# Mutating a minibinder against a CarD-like protein

One tyrosine stood out on the target, a CarD-like/TRCF RNAP-interacting domain-containing protein from Paenibacillus. Its backbone paired with a strand of the 77-residue starting minibinder, and the same residue also met one of the binder's helices. All structures and binding effects described here were computed, not measured in a laboratory.

Target sequence: MFAVNEYVIYGSNGVCQIKDICTPPGVEGDRKYYLLNPIYLKGTTIYTPIDNIKVIMRSIISREESERLISRIPSIDVTWISNDKAREASCKQAIGTGDTVEWIKVIKAMLHKKREQNGLGKKLRQSDERLLSSASENLHGELAIALDIPKEEVEEYIENRIGQYE

Starting binder: MSEEEYKEELLYVLQGMKEGEDQVEFPGKIKIPLLGEPLSEERYQELKEKVENASLEELEEVQKEIFKEAFRLSEEQ

A model of the two together, with the target as the first chain:
């Protein structure tokens, strides 16, 4: 059970803050919901039952865990799925797991492909670029909280420790 | 928001509830996950008719009723 003001990962929505534990108006009985605010999407409110098991909900990783995760990035293996529809489905599923290693796999695969395409004078498909952006936003958002630095500084922080995503 | 726009948004929410979407987003950027069974066809038609026949003044009360249904769908059976 999570506490008010705690930061959590809520499925593919990324980092949210618990603003309240309440029974929303119109809900019968005394059933409790988390009221979540995605911290990088201002104005959005999510109500989810405290006993929700359909959408992954977890605490953000610690600073120590974030440092270990960053150090592991070079050793995380990736594969490229050639079929466009299969790749999109796989990446959406990976992003929805809430698992940082799964997010990193999406990011690395897309960055490797992007470098390959750039060497041929080509660009990533628009759908692949959106998946890269989504996974990157979630990873960088969580690391920003864990490391207590601005989200826009996270990429440089990672590069300083390991170089570019490889 | 005009009456027509408000109705369109509420009808879109109801469609998501009937078709078993993973979540719905109400006016005001309020998201509710739909974790249970989809809205029954009978209940969907009842609420749809209420939205279509409501005046602008009545739509707030109709939205409250739809809210109650969304929260019920966020619970298991």
């Amino acid at each position: 059970m999570f506490a008010v003001n705690e930061y959590v990962i809520y499925g593919s929505n990324g980092v949210c803050q618990i603003k309240d534990i309440c029974t929303p108006p119109g809900v019968e009985g005394d059933r409790k919901y988390y009221l979540l605010n995605p911290i990088y999407l201002k104005g959005t409110t999510i109500y989810t039952p405290i006993d929700n098991i359909k959408v992954i909900m977890r605490s953000i990783i610690s600073r120590e865990e974030s440092e270990r995760l960053i150090s592991r990035i070079p050793s995380i293996d990736v594969t490229w799925i050639s079929n466009d529809k299969a790749r999109e489905a796989s990446c959406k599923q990976a992003i929805g797991t809430g698992d940082t290693v799964e997010w990193i796999k999406v990011i690395k695969a897309m960055l490797h492909k992007k470098r390959e395409q750039n060497g041929l004078g080509k660009k990533l498909r628009q759908s692949d670029e959106r998946l890269l952006s989504s996974a990157s936003e979630n990873l960088h958002g969580e690391l920003a909280i864990a490391l207590d630095i601005p989200k826009e500084e996270v990429e440089e922080y990672i590069e300083n420790r390991i170089g570019q995503y490889e | 928001m005009s009456e027509e726009e408000y109705k369109e948004e509420l009808l879109y929410v109801l469609q998501g509830m009937k078709e078993g979407e993973d979540q719905v987003e109400f006016p005001g950027k309020i998201k509710i996950p739909l974790l249970g069974e989809p809205l029954s066809e009978e209940r969907y038609q009842e609420l749809k008719e209420k939205v279509e026949n409501a005046s602008l003044e009545e739509l707030e009360e109709v939205q409250k009723e739809i809210f109650k249904e969304a929260f019920r769908l966020s619970e298991e059976q």

That tyrosine was Y47. Together with the target's T45, it formed backbone hydrogen bonds to the binder's second strand, at residues 29 and 31. Binder L35, in the following loop, lay against target P49, N52 and K54, while the third helix faced target P24, G26, V27 and Y33. In each round, a script made one mutation in the best design so far, and the two were compared.

## Round 1: L34E

Predicted binding was reduced by L34E, in the binder's loop. L34 had made no consistent contact with the target, yet the mutant could not be placed reliably. Contacts did not explain this, though the leucine may have supported the loop's shape.

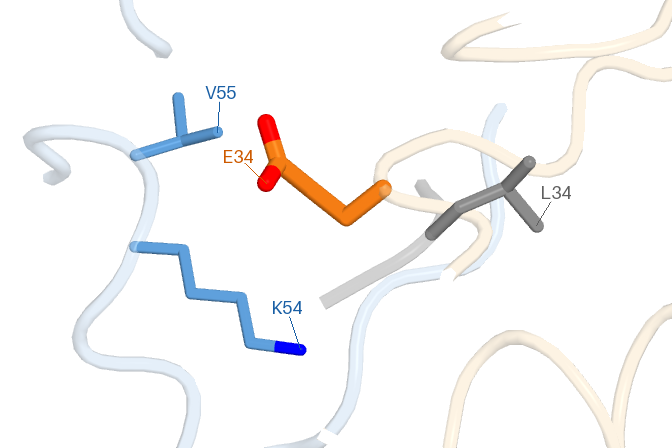
Binder L34E near target K54 and V55, with the old side chain gray, the new one orange and target residues blue. In every panel, a dashed line is a polar contact in that particular model; the description keeps to bonds found in a majority of the models.

## Round 2: K29E

K29E, on the binder's second strand, weakened the modelled interaction. The lysine had rested against target G43 and T44 and paired with the backbone of T45. With the charge reversed, the position of the binder became uncertain, suggesting that an acid suited this spot poorly.

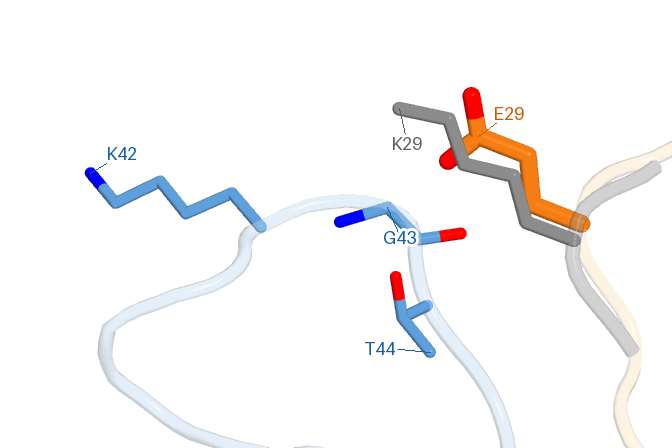
Binder K29E with target K42, G43 and T44.

## Round 3: K31A

Further along the strand, K31A was predicted to be neutral and was not kept. Alanine gave up the lysine's contact with target T44 but retained I46 and the backbone hydrogen bonds to T45 and Y47. Such bonds need no long side chain, which probably explained the tolerance.

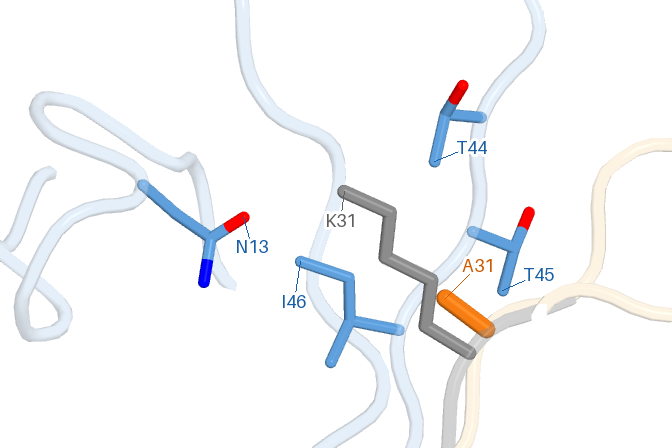
Binder K31A with target N13, T44, T45 and I46.

## Round 4: R72W

R72W, in the third helix, left predicted binding essentially unchanged. Neither arginine nor tryptophan touched the target consistently, so the large ring apparently added no useful surface. The starting design remained the best so far.

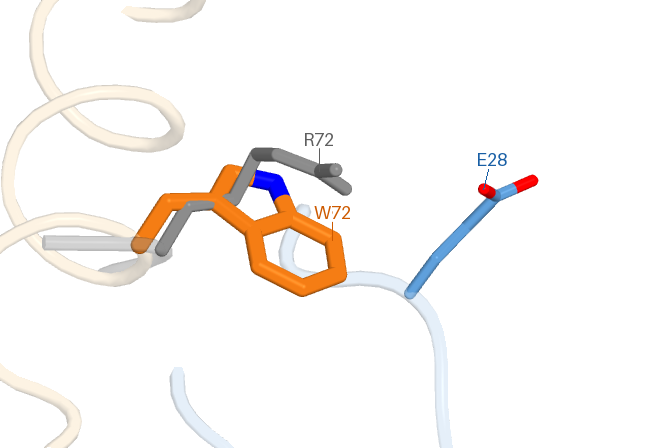
Binder R72W near target E28.

## Round 5: L35F

With the loop mutation L35F, computed binding went up sharply. Leucine had touched target P49, N52 and K54; phenylalanine touched N52, K54 and V55, and its backbone hydrogen-bonded to K54. Elsewhere, binder K68 gained a salt bridge with target E28. The broad ring plausibly covered more nonpolar surface, including valine and the hydrocarbon stretch of lysine. L35F was carried forward.

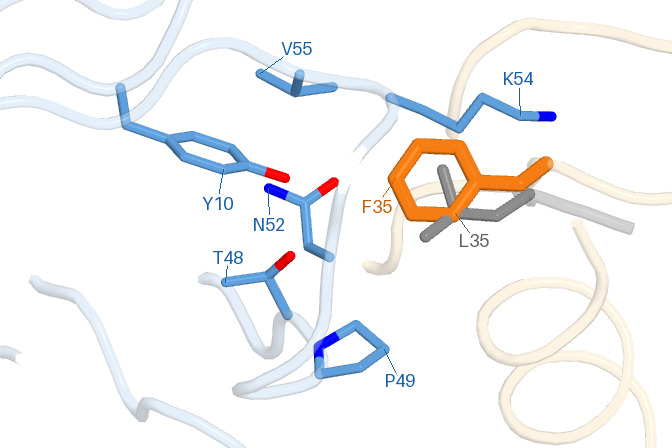
Binder L35F with target Y10, T48, P49, N52, K54 and V55.

## Round 6: F71Q

F71Q, in the third helix, was predicted to be strongly deleterious. The phenylalanine had nestled among target P24, V27, Y33 and Y47, with a backbone hydrogen bond to Y33. Glutamine yielded no trustworthy model of the complex. A flexible, polar amide was probably a poor match for this patch of rings and nonpolar groups.

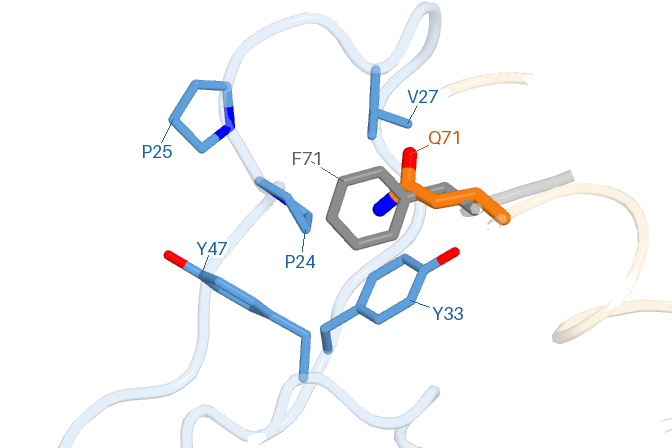
Binder F71Q with target P24, P25, V27, Y33 and Y47.

## Round 7: F71Y

The modelled interaction got weaker with F71Y. Tyrosine kept the same target neighbors and added G26, but the hydrogen bonds from binder residues 71 and 74 to target Y33 disappeared. The ring seemed to preserve the general fit, while the extra hydroxyl may have nudged the helix.

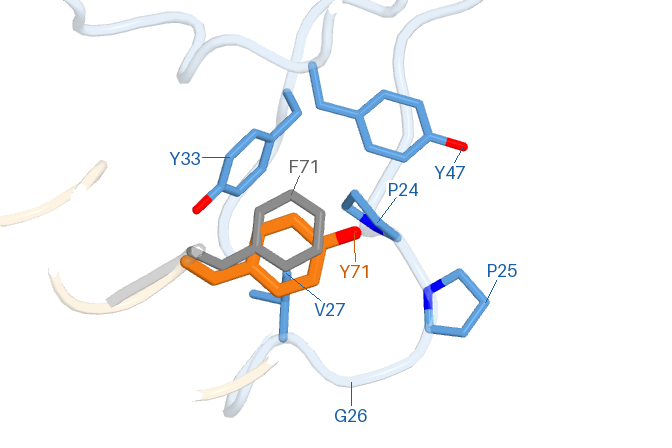
Binder F71Y with target P24, P25, G26, V27, Y33 and Y47.

## Round 8: I32N

On the second strand, I32N greatly reduced predicted binding. I32 had only grazed target Y47, too little contact to explain why the mutant had no well-defined placement. Isoleucine favors strands far more than asparagine does, so its role may have been to hold the binder's own structure.

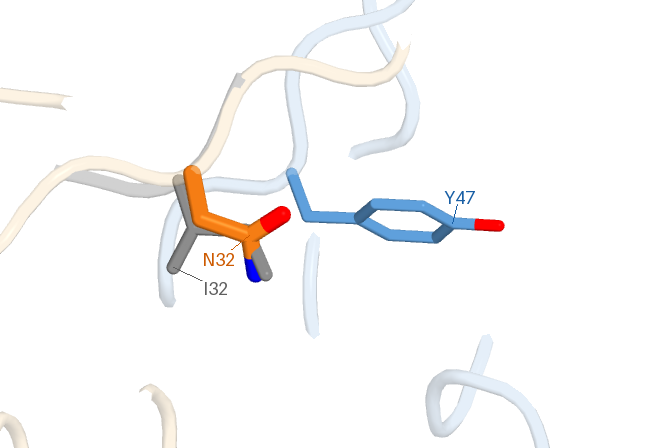
Binder I32N beside target Y47.

## Round 9: K29R

Computed binding stayed about level with K29R, which was not adopted. Arginine preserved the positive charge, the contact with target G43 and the pairing with T45, and added a hydrogen bond to the backbone of K42. Binder Q77 also reached target K54, while binder S74 lost its bond to Y33. The two basic residues appeared interchangeable.

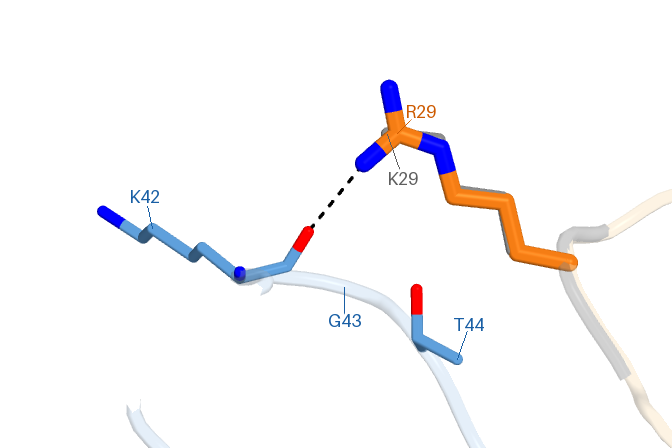
Binder K29R with target K42, G43 and T44.

## Round 10: F71E

Predicted binding fell steeply with F71E. The helix lost the ring that had sat among target P24, V27, Y33 and Y47, and no dependable arrangement of the complex emerged. Burying a carboxylate is costly, and this result, like that for glutamine, pointed to a need for a nonpolar ring.

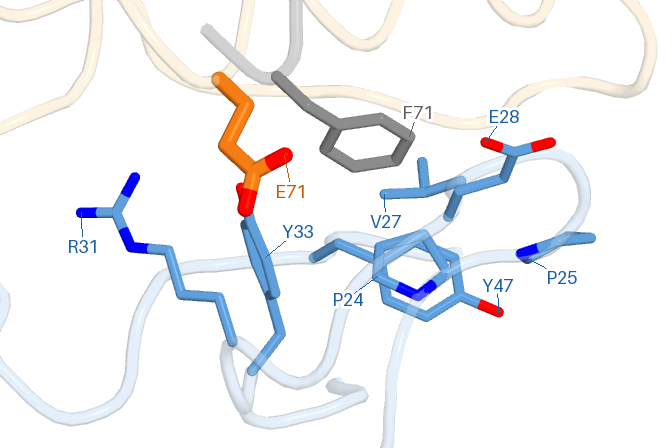
Binder F71E with target P24, P25, V27, E28, R31, Y33 and Y47.

## Round 11: P33I

P33I made the modelled interaction much weaker. The proline, late in the second strand, had lain against target T48; with isoleucine, the binder's location was unclear. Since both are nonpolar, proline's compact shape or its restraint on the backbone was probably what mattered.

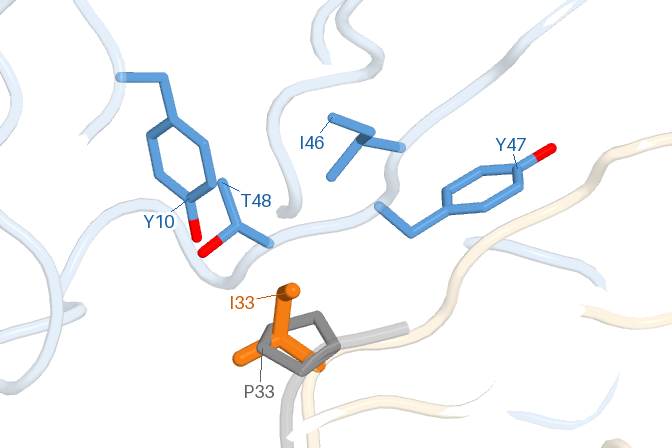
Binder P33I with target Y10, I46, Y47 and T48.

## Round 12: K29M

Computed binding went down with K29M. Methionine kept the strand's pairing with target T45 and touched both G43 and T44, so lost contacts were not the explanation. It resembles lysine in length but is uncharged, hinting that the positive charge was useful.

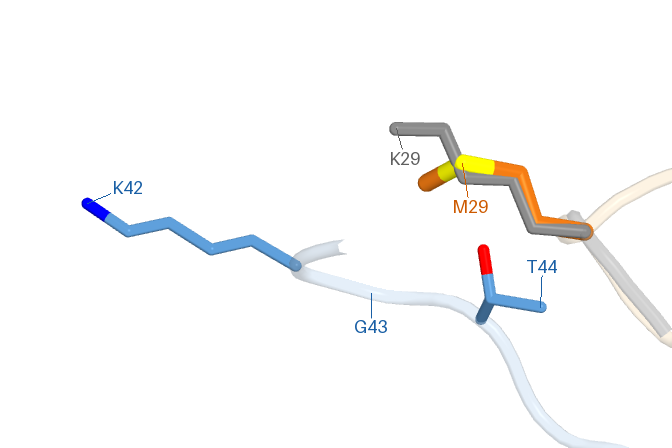
Binder K29M with target K42, G43 and T44.

## Round 13: K29F

K29F was predicted to be deleterious. The backbone bond to target T45 survived, but the contact with G43 went, as did the bond from binder S74 to target Y33. Only lysine and arginine had maintained predicted binding here, suggesting a preference for positive charge, although no acidic partner was evident.

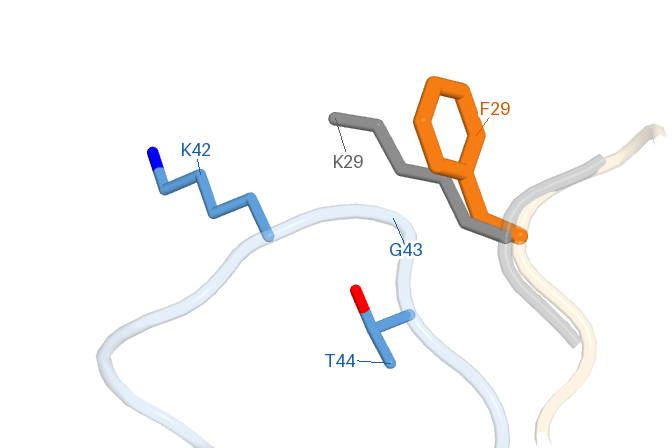
Binder K29F with target K42, G43 and T44.

## Round 14: F35P

In the loop, F35P reduced predicted binding. Proline still touched target K54 but lost N52, V55 and the backbone hydrogen bond to K54. Binder Q77 gained contact with K54, and binder S74 no longer bonded to Y33. Proline's small, rigid ring presumably could not span the surface that phenylalanine had covered.

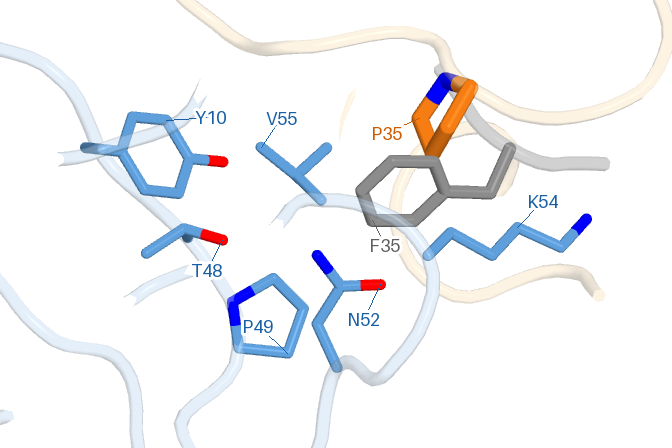
Binder F35P with target Y10, T48, P49, N52, K54 and V55.

## Round 15: K31V

K31V had no clear effect on computed binding and was set aside. Like alanine, valine lost target T44 while keeping I46 and the strand pairing. Binder Q77 picked up contacts with target N52, I53 and K54, and binder S74 lost its bond to Y33, with no net benefit. Position 31 again seemed to work mainly through its backbone.

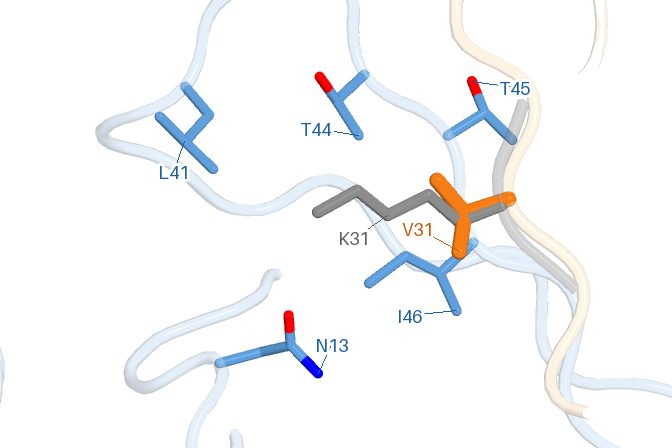
Binder K31V with target N13, L41, T44, T45 and I46.

## Round 16: E75I

Predicted binding was improved by E75I, just past the third helix. Glutamate had formed a salt bridge with target R31 and a hydrogen bond with Y33. Isoleucine gave up both, lying instead against R31 and P49. Binder F35 now also touched P49 and binder E76 touched K54, while the bridge from binder K68 to target E28 vanished.

Exposed salt bridges compete with water and often contribute little, so closer nonpolar packing around P49 may have outweighed the losses. E75I joined L35F in the best design so far.

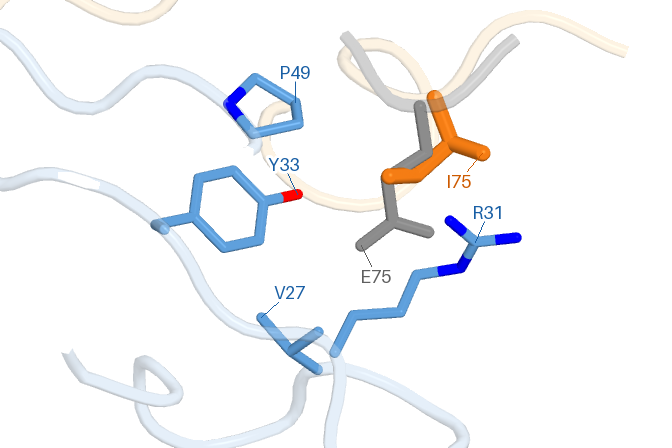
Binder E75I with target V27, R31, Y33 and P49.

## Round 17: E76N

Next door, E76N weakened the modelled interaction. Asparagine still touched target K54, but binder I75 lost contact with P49. Removing a negative charge beside the lysine, or shifting the binder's tail, could have been responsible.

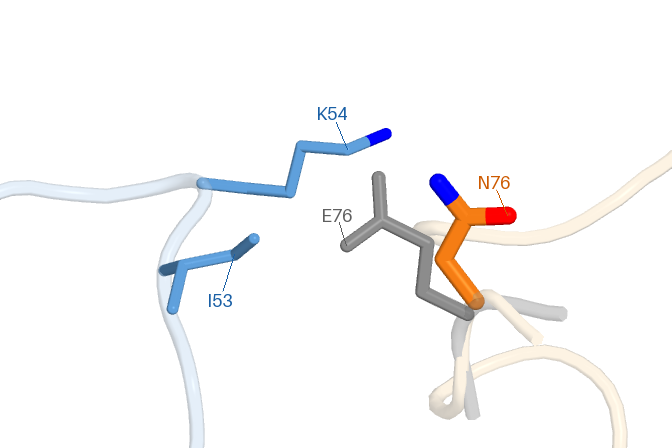
Binder E76N with target I53 and K54.

## Round 18: F35G

F35G sent computed binding far down. The loop's packing against target P49, N52, K54 and V55 gave way to just a backbone hydrogen bond with K54, and binder E76 lost its contact there too. That bond was evidently no substitute for a large side chain.

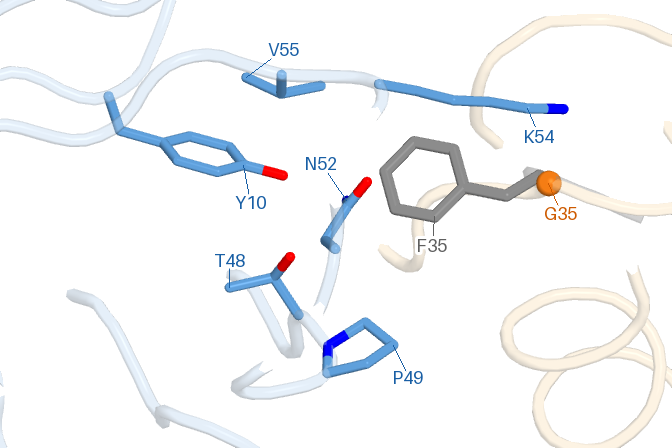
Binder F35G with target Y10, T48, P49, N52, K54 and V55.

## The resulting design

The best design overall carried L35F and E75I. Its interface was modelled with confidence, and its predicted binding was much stronger than that of the starting binder.

Final binder: MSEEEYKEELLYVLQGMKEGEDQVEFPGKIKIPLFGEPLSEERYQELKEKVENASLEELEEVQKEIFKEAFRLSIEQ

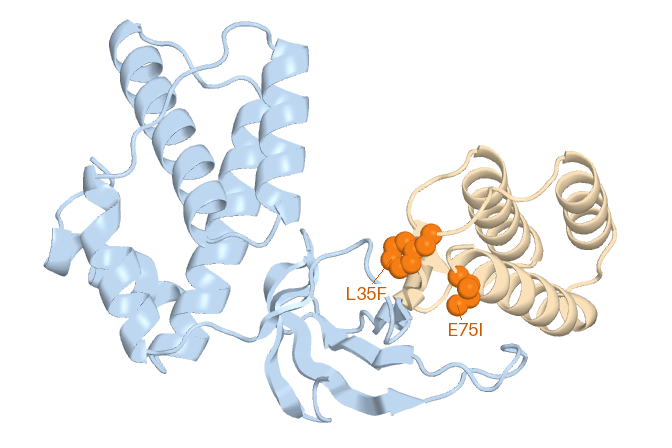
The whole final complex, with the target pale blue, the binder pale orange and the side chains that differ from the start as orange spheres.

## What this target wanted from a binder

The predictions favored a binder strand paired with target T45 and Y47, supported by two phenylalanines. Binder F71 suited the patch of target P24, V27, Y33 and Y47, where polar or acidic replacements were very costly and even tyrosine fell short. Binder F35 covered target P49, N52, K54 and V55 better than the smaller residues tried.

Along the strand, the models preferred lysine or arginine at 29, isoleucine at 32 and proline at 33, while 31 accepted lysine, alanine or valine. In the tail, they favored nonpolar isoleucine at 75, against target R31 and P49, and glutamate over asparagine at 76, beside target K54.

The predictions argued against shrinking either phenylalanine, removing the positive charge at 29, or putting polar residues at 32 and 34, even though those two positions made little or no contact with the target.